# Side-chain substitutions in a minibinder against a Nocardioides carboxymethylenebutenolidase

## The starting design

The starting design was a 66-residue minibinder that lay against a carboxymethylenebutenolidase from Nocardioides, mainly through its first helix. All structures and binding outcomes described here were computed, and none rests on a measurement.

Target sequence: MVETIQIPTPDGTAEAYLAGSGPGVLFYMDAIGLRPRIAEMVDEIASWGYTVLAPHVFYRHGSAADLSPTADLRVAENRAAFFRSGVMARVNALTPDKAERDAAAWIATLAEHAAAGPMGTVGYCMGARLALRTAGWHADRVKAVGGFHGGGLVTDRPDSPHLAIAGTTASYALLHADDDKSLTPEHVTVLEDTLTEAGRPHVNEIVPGAPHGYTMSDTSSWHEEGARRASAELRALLDRALG

Starting binder: MRRRRNYRVRDFTPDELDRIKDMARMYRDYMEDDEDVDKMDDQTIIERFLEPNPGFLEDLLRRRRE

This is the structural model for those sequences.
Amino acid sequence: MVETIQIPTPDGTAEAYLAGSGPGVLFYMDAIGLRPRIAEMVDEIASWGYTVLAPHVFYRHGSAADLSPTADLRVAENRAAFFRSGVMARVNALTPDKAERDAAAWIATLAEHAAAGPMGTVGYCMGARLALRTAGWHADRVKAVGGFHGGGLVTDRPDSPHLAIAGTTASYALLHADDDKSLTPEHVTVLEDTLTEAGRPHVNEIVPGAPHGYTMSDTSSWHEEGARRASAELRALLDRALG
Amino acid sequence: MRRRRNYRVRDFTPDELDRIKDMARMYRDYMEDDEDVDKMDDQTIIERFLEPNPGFLEDLLRRRRE
């Protein structure tokens, strides 16, 4: 059963979903935000024996309820309209420095509720970048990183998310969408080289036919086979690394 | 009340233009391939993706002070 808690941060107060018991898993939402589908995913991971915390990372912009879609996103026109309504502005406003301050609060809060020991991060869409960055910022604690249909994981910038990998000792499960413009097959090759050079156990694959957002059953991007693979690989990762 | 925004490529640094293009690519990924942003010129990207997203524009310009 997902509970909602409030997390103080340097920049305000963020609501978050909390569920389960056992080793900690920090869950980074997609750009759509905290909603019933996210609660289902949190409950699933919690049912595997983990304490899961899923913060509303857009707390600077409004409550999860206020930022939630008002139309059925399984209808493609509604999904398109939602993403045109200012979502990208808040995705881009969550800069690495803000995310880093937030991550300290998320990790500290998770540690208060979870069993002692290593933690995992998991993220979806923009959340995959956040999961990867958090693993770098908290490399002493984070030993598992899951990232699904992520974008912008490899860039030409000094703050490219993939550059965090070298400083970690985590295991990785990265299952990418097919035909993403913000994460090309060349970028996936860079991730592979980075993970291999760092000696990190990993799964790093493009899921054929799975569009961006493929794990989100409440959207037109739902790809059941891809979502099943993502769930299975995440469980395997967490059991091996945290178990 | 509507306000006209007349931003041009020259109003942005190369780094800012790269950020605008990154946003456009992620937007296309969220929208599932309705547009080929890699074939658009920079002015079209500004008009189609930046101008409808005033929060992103405000944050981009605010970073000039940081």
């Amino acid at each position: 059963m997902v509970e909602t808690i409030q997390i103080p941060t340097p920049d305000g107060t963020a609501e978050a979903y909390l569920a389960g018991s056992g080793p900690g898993v920090l869950f980074y939402m997609d750009a759509i935000g905290l909603r019933p589908r996210i609660a289902e995913m949190v409950d699933e991971i919690a049912s595997w024996g983990y304490t899961v915390l899923a913060p509303h990372v857009f707390y600077r912009h409004g409550s999860a309820a206020d930022l939630s879609p008002t139309a059925d996103l399984r209808v493609a026109e509604n999904r398109a309209a939602f993403f045109r309504s200012g979502v990208m502005a808040r995705v881009n406003a969550l800069t690495p420095d803000k995310a880093e301050r937030d991550a300290a609060a998320w990790i500290a809060t998770l540690a208060e509720h979870a069993a002692a020991g290593p933690m995992g991060t998991v993220g979806y869409c923009m959340g995959a970048r956040l999961a990867l960055r958090t693993a770098g910022w908290h490399a002493d604690r984070v030993k598992a990183v899951g990232g699904f249909h992520g974008g912008g994981l490899v860039t030409d910038r000094p703050d490219s998310p993939h550059l965090a990998i070298a400083g970690t000792t985590a295991s990785y499960a990265l299952l990418h969408a097919d035909d993403d413009k913000s994460l090309t097959p060349e970028h996936v090759t860079v991730l592979e080289d980075t993970l291999t050079e760092a000696g990190r156990p990993h799964v790093n694959e493009i899921v054929p036919g799975a569009p961006h957002g493929y794990t989100m059953s409440d959207t037109s991007s739902w790809h059941e086979e891809g979502a099943r693979r993502a769930s299975a690989e995440l469980r395997a990762l967490l059991d091996r690394a945290l178990g | 009340m509507r306000r006209r925004r007349n931003y041009r490529v020259r109003d942005f640094t190369p780094d800012e233009l790269d950020r605008i293009k990154d946003m456009a690519r992620m937007y296309r990924d969220y929208m599932e391939d309705d547009e080929d942003v890699d074939k658009m010129d920079d002015q079209t990207i500004i008009e189609r993706f930046l101008e409808p997203n005033p929060g992103f524009l405000e944050d981009l310009l605010r970073r000039r002070r940081e």

On that helix, Asp22 formed a salt bridge with target Arg157, while Met23, Met26 and Tyr27 gathered around target Met88. Arg28 paired with target Asp179, Asp29 hydrogen-bonded to target Lys181 and Ser182, and Tyr30 reached target Phe83, Cys125 and His212. The binder's third helix rested on target Ala89, Asn92 and Ala93.

Each step was compared with the incumbent, the best design up to that point.

## Step 1: D18S

D18S, in the first helix, was predicted to improve binding. Asp18 had only grazed target Arg157, whereas serine hydrogen-bonded to it. A small hydroxyl group apparently suited this spot better than a carboxylate, despite the arginine's positive charge. Ser18 was carried forward.

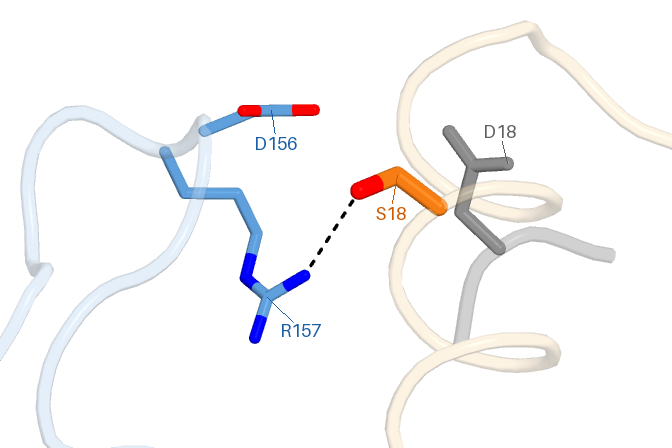
D18S beside target Asp156 and Arg157, with the old side chain in gray, the new one in orange and target residues in blue. Each close-up shows one of several predicted models, with close polar atoms joined by dashes; only those that persist from model to model count as bonds in the text.

## Step 2: R19Y and D36E

R19Y in the first helix and D36E in the following loop were together predicted to be severely damaging. Arg19 had lain against target Arg157 despite their like charges, and Asp36 had formed a salt bridge with target Lys181. The variant could not be placed reliably on the target, leaving the cause unresolved, and was discarded.

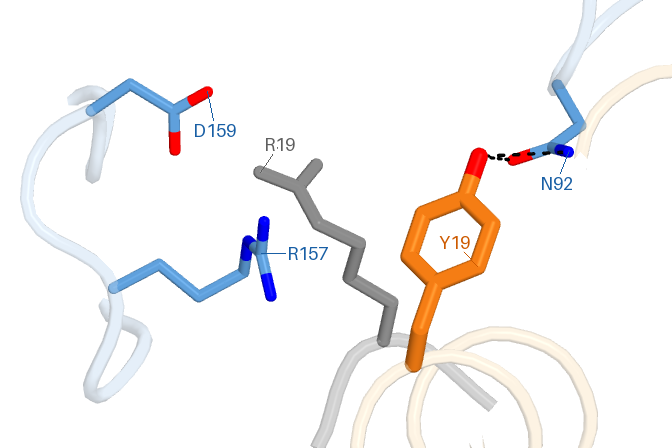
R19Y with target Asn92, Arg157 and Asp159.

## Step 3: Y30F and E32G

The predicted effect of Y30F in the first helix, with E32G in the adjoining loop, was neutral. Phenylalanine left target Met88, Cys125 and His212 for a largely hydrophobic patch including Ile32, Phe82 and Phe83. Glycine gave up the hydrogen bond from Glu32 to target Ser221. Gains and losses may have cancelled, and the incumbent stayed.

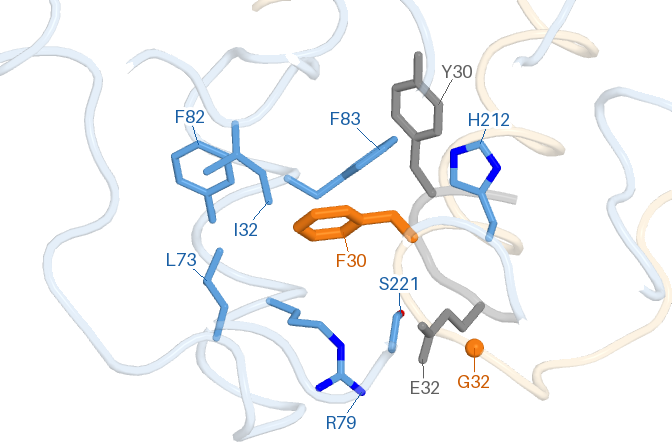
Y30F and E32G with target Ile32, Arg79, Phe82, Phe83, His212 and Ser221.

## Step 4: F56L and R63L

F56L and R63L, both in the third helix, were predicted to impair binding greatly. Phe56 had rested on target Asn92, while Arg63 had only brushed Asn92 and Thr95. Losing the aromatic ring may have mattered, but no dependable binding mode emerged to test that idea. Neither leucine was kept.

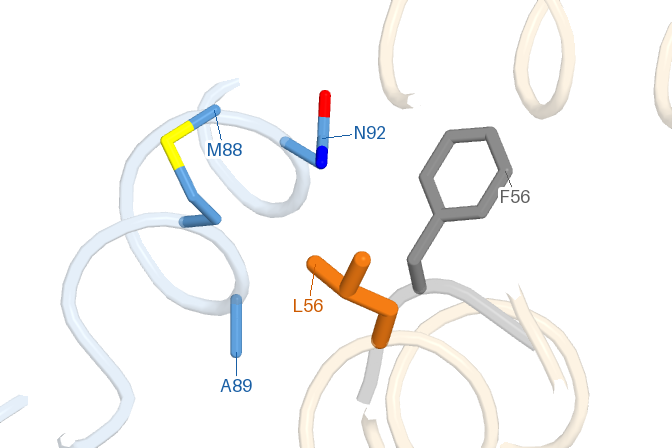
F56L with target Met88, Ala89 and Asn92.

## Step 5: Y27I and F56P

Y27I in the first helix and F56P in the third were predicted to be highly deleterious. The original rings had covered target Met88 and Asn92, respectively, and the variant's position was uncertain. Proline lacks a backbone amide hydrogen and can disturb a helix, though either substitution could have been responsible. Both were dropped.

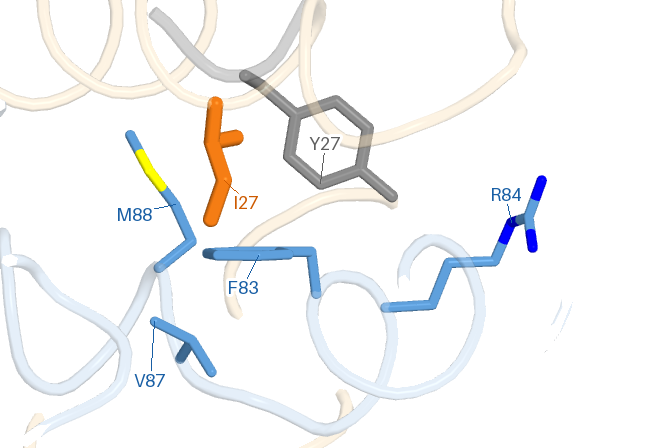
Y27I with target Phe83, Arg84, Val87 and Met88.

## Step 6: E32Q and N53Q

The loop substitutions E32Q and N53Q were predicted to boost binding. Gln32 lost the glutamate's hydrogen bond to target Ser221 and its packing on Arg79, but also removed a negative charge near target Asp180. Gln53, longer than asparagine, settled against target Met88, which Asn53 had scarcely reached. Either could have supplied the benefit, and both entered the incumbent.

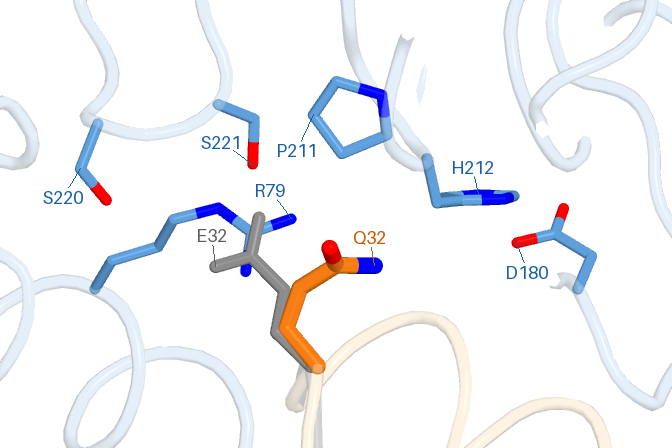
E32Q with target Arg79, Asp180, Pro211, His212, Ser220 and Ser221.

## Step 7: G55D

G55D, in the loop before the third helix, was predicted to be tolerated, without benefit. Aspartate leaned on target Ala89, which glycine had hardly touched. A methyl group presumably offered a carboxylate little, and Gly55 remained.

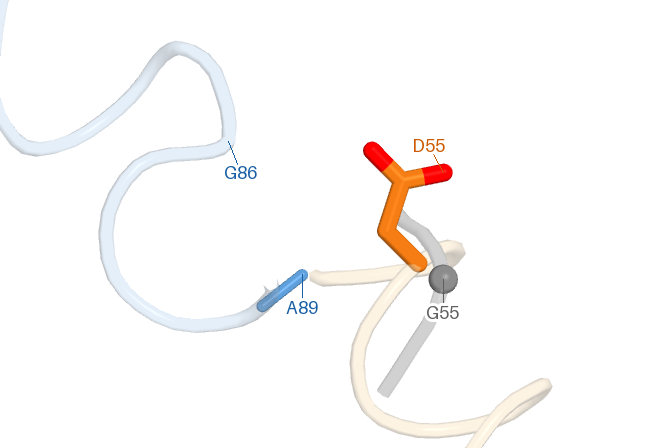
G55D with target Gly86 and Ala89.

## Step 8: R3L, M31Q and D59E

Together, R3L near the amino terminus, M31Q in the first helix and D59E in the third were predicted to be neutral. Position 3 made no lasting target contact with either residue. Gln31 traded methionine's packing on target Phe83 for a hydrogen bond to the Ala80 backbone, and the longer Glu59 reached target Ala93. The incumbent was unchanged.

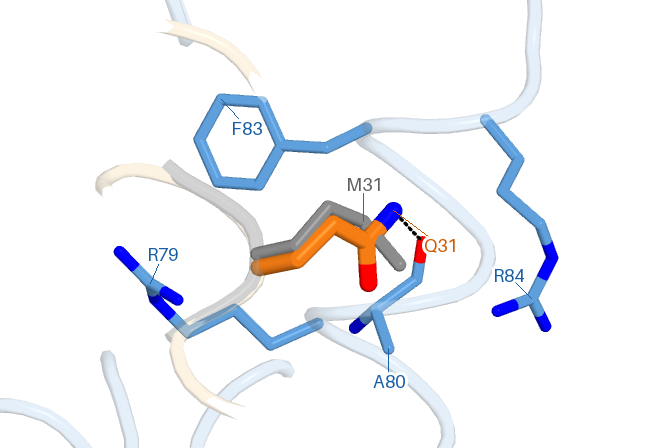
M31Q with target Arg79, Ala80, Phe83 and Arg84.

## Step 9: R19K and M31D

R19K and M31D, both in the first helix, were predicted to diminish binding. Lys19 largely withdrew from target Arg157. Asp31 lost methionine's packing on target Ala80 and Phe83, plausibly because a short, charged side chain fitted that nonpolar surface poorly. Both positions had loosened, and neither substitution was retained.

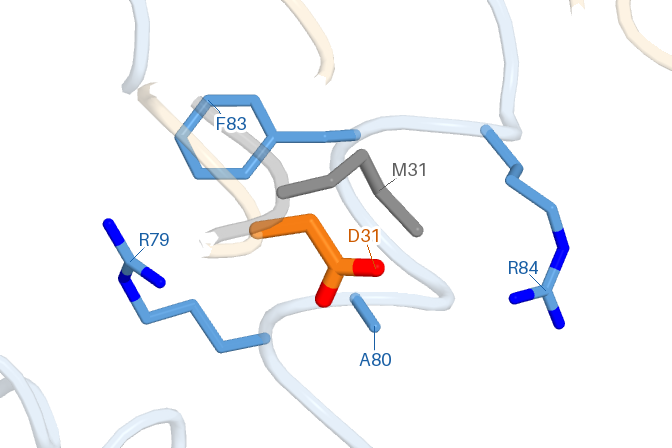
M31D with target Arg79, Ala80, Phe83 and Arg84.

## Step 10: S18W and R28M

For S18W and R28M, in the first helix, the predicted effect was neutral. Tryptophan replaced serine's hydrogen bond to target Arg157 with one to Asp156 and spread over Thr155 and Arg157. Met28 forfeited arginine's salt bridge and hydrogen bond to target Asp179. The added surface may have offset those losses, and the incumbent stood.

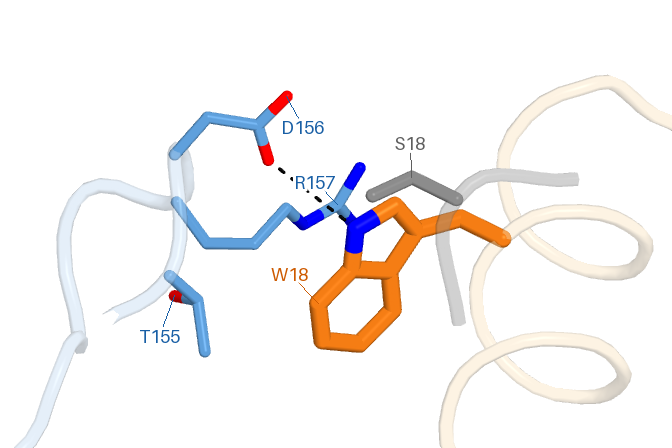
S18W with target Thr155, Asp156 and Arg157.

## Step 11: R25M and M31Q

R25M and M31Q, also in the first helix, were predicted to be advantageous. Met25 lay on target Lys181 and Ser182 as arginine had, but without placing a positive charge beside the lysine. Gln31 kept contact with target Ala80 while releasing Phe83. Elsewhere, Ser18 engaged target Arg157 more closely and Met23 reached target Val91. Both substitutions were adopted.

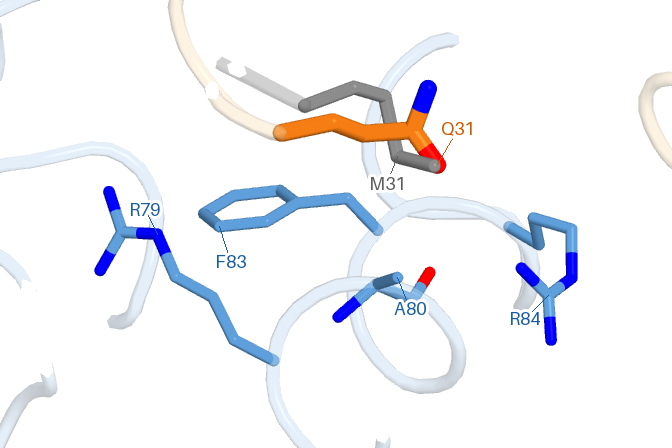
M31Q with target Arg79, Ala80, Phe83 and Arg84.

## Step 12: D29R and F56Y

D29R in the first helix and F56Y in the third had a strongly negative predicted effect. Asp29 had hydrogen-bonded to the backbone of target Lys181 and Ser182 and to the serine side chain. Arginine would be ill suited to replace that compact acceptor, but tyrosine also added a hydroxyl to the ring lying on target Ala89 and Asn92. With no trustworthy model of the complex, their effects could not be separated. The pair was rejected.

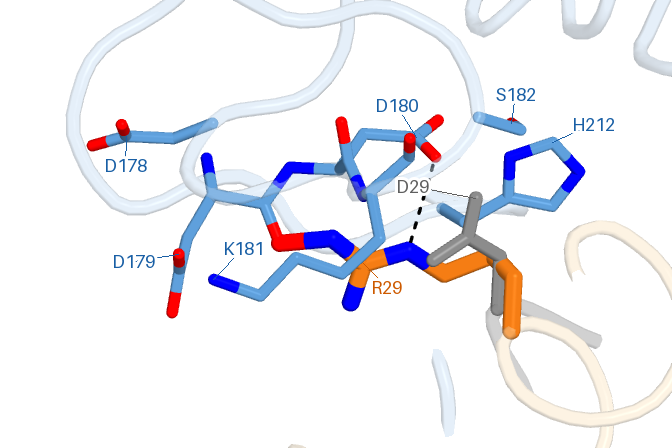
D29R with target Asp179, Asp180, Lys181, Ser182 and His212.

## Step 13: M25R

M25R, restoring the original residue, was predicted to be deleterious. Arginine touched the same target residues, Lys181 and Ser182, while the contacts of Ser18 with target Arg157 thinned and Met23 left target Met88. This single substitution isolated a preference for methionine, possibly because it avoided repulsion from Lys181. Met25 was retained.

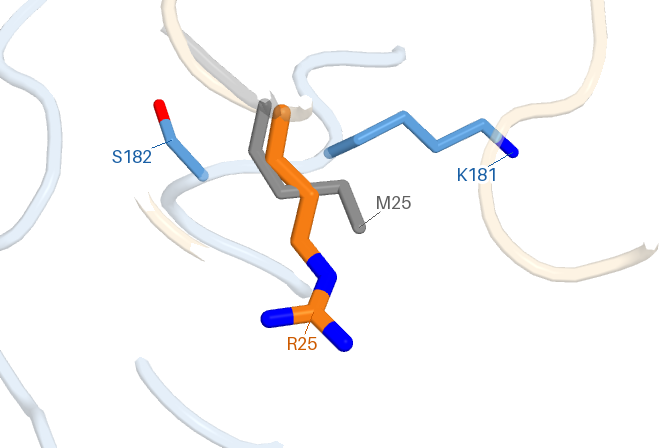
M25R with target Lys181 and Ser182.

## Step 14: K21R, Y30I and R63T

K21R and Y30I in the first helix, with R63T in the third, were predicted to be beneficial. Position 21 remained without a steady target partner. Ile30 kept the backbone hydrogen bond to target Arg79 and the packing on Phe83 and Met88, but vacated Ala31, Cys125 and His212. Thr63 gave up arginine's hydrogen bonds to target Asn92.

Meanwhile, Met26 gained target Met88 and Gly151, and Gln31 bonded to the target's Ala80 backbone. The smaller residue at position 30 may have let the helix reseat, although no substitution was isolated. All three were carried forward.

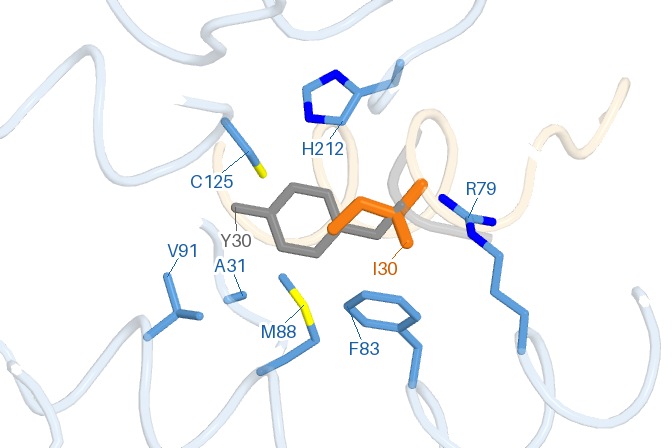
Y30I with target Ala31, Arg79, Phe83, Met88, Cys125 and His212.

## Step 15: D59E

D59E, in the third helix, was predicted to improve binding. Aspartate had only skimmed target His61, Ala89 and Ala93. Glutamate's extra methylene apparently supplied the reach to hydrogen-bond with His61 and rest on Ala93. That bond had not appeared in step 8, where the same substitution had different companions and a different background. Glu59 joined the incumbent.

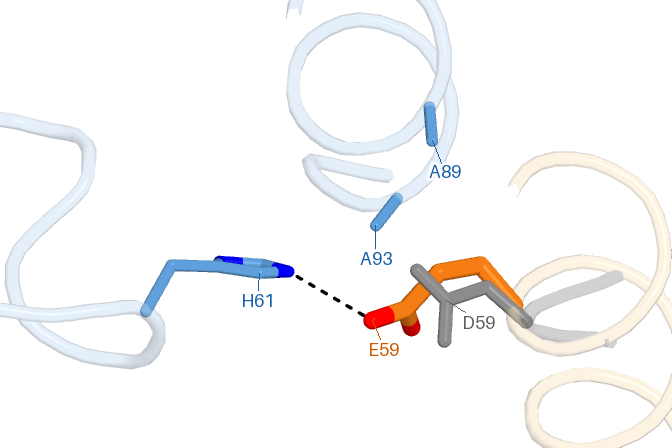
D59E with target His61, Ala89 and Ala93.

## Step 16: S18T and I30Y

S18T and I30Y, both in the first helix, were predicted to be very damaging. Ser18 had hydrogen-bonded to target Asp156 and Arg157, and Ile30 had rested on target Phe83. No credible placement was found for the variant. Threonine's branching or tyrosine's bulk might have interfered, but earlier designs had accommodated Tyr30 and even Trp18, so size alone was no explanation. The incumbent was kept.

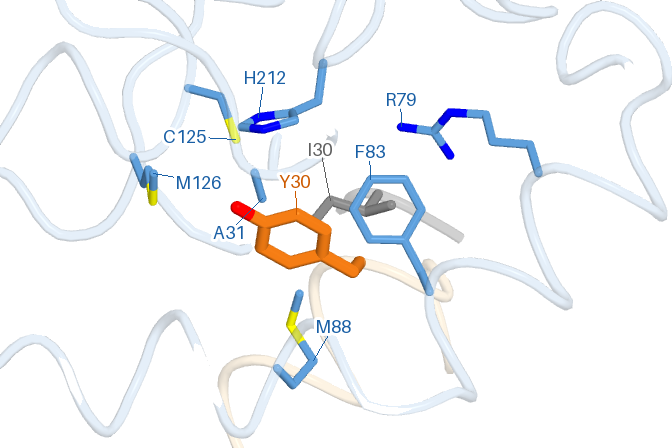
I30Y with target Arg79, Phe83, Met88, Cys125 and His212.

## The final design

The best design came from step 15 and carried D18S, K21R, R25M, Y30I, M31Q, E32Q, N53Q, D59E and R63T. It was predicted to bind far better than the starting design, and its interface was modelled with confidence.

Final binder: MRRRRNYRVRDFTPDELSRIRDMAMMYRDIQQDDEDVDKMDDQTIIERFLEPQPGFLEELLRTRRE

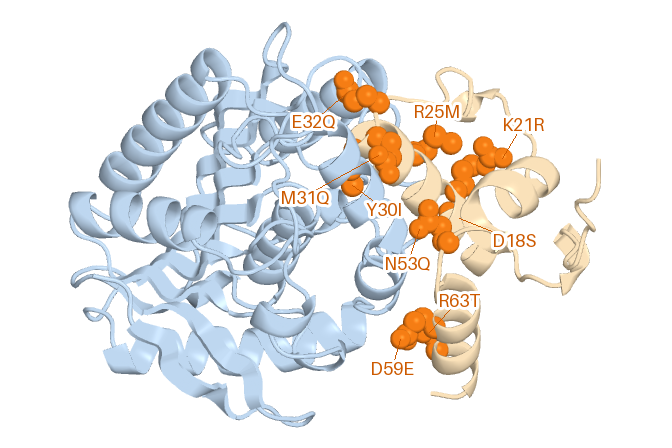
The final complex, with the target in pale blue, the binder in pale orange and side chains that differ from the start as orange spheres.

## What the target wants from a binder

The predictions favored a helix with a hydrophobic middle and polar anchors on either side. Binder Met23, Met26, Tyr27, Phe49, Gln53 and Phe56 surrounded target Met88, with Ile30 on Phe83 and Gln31 on Ala80. On one side, Ser18 and Asp22 engaged target Arg157, the aspartate also pairing with Arg129. On the other, Arg28, Asp29 and Asp38 held the target loop from Asp179 to Ser182.

The clearest predicted preferences came from single substitutions: serine over aspartate at position 18, uncharged methionine over arginine at 25, and glutamate over aspartate at 59, where it could reach target His61.

The predictions argued against a positive charge at position 25 and, less directly, against aspartate at 31. They also favored leaving Arg19, Tyr27, Asp29, Asp36 and Phe56 in place, and avoiding Thr18 together with Tyr30. Those cautions came from paired substitutions, so they marked risky combinations without establishing that any one residue was indispensable.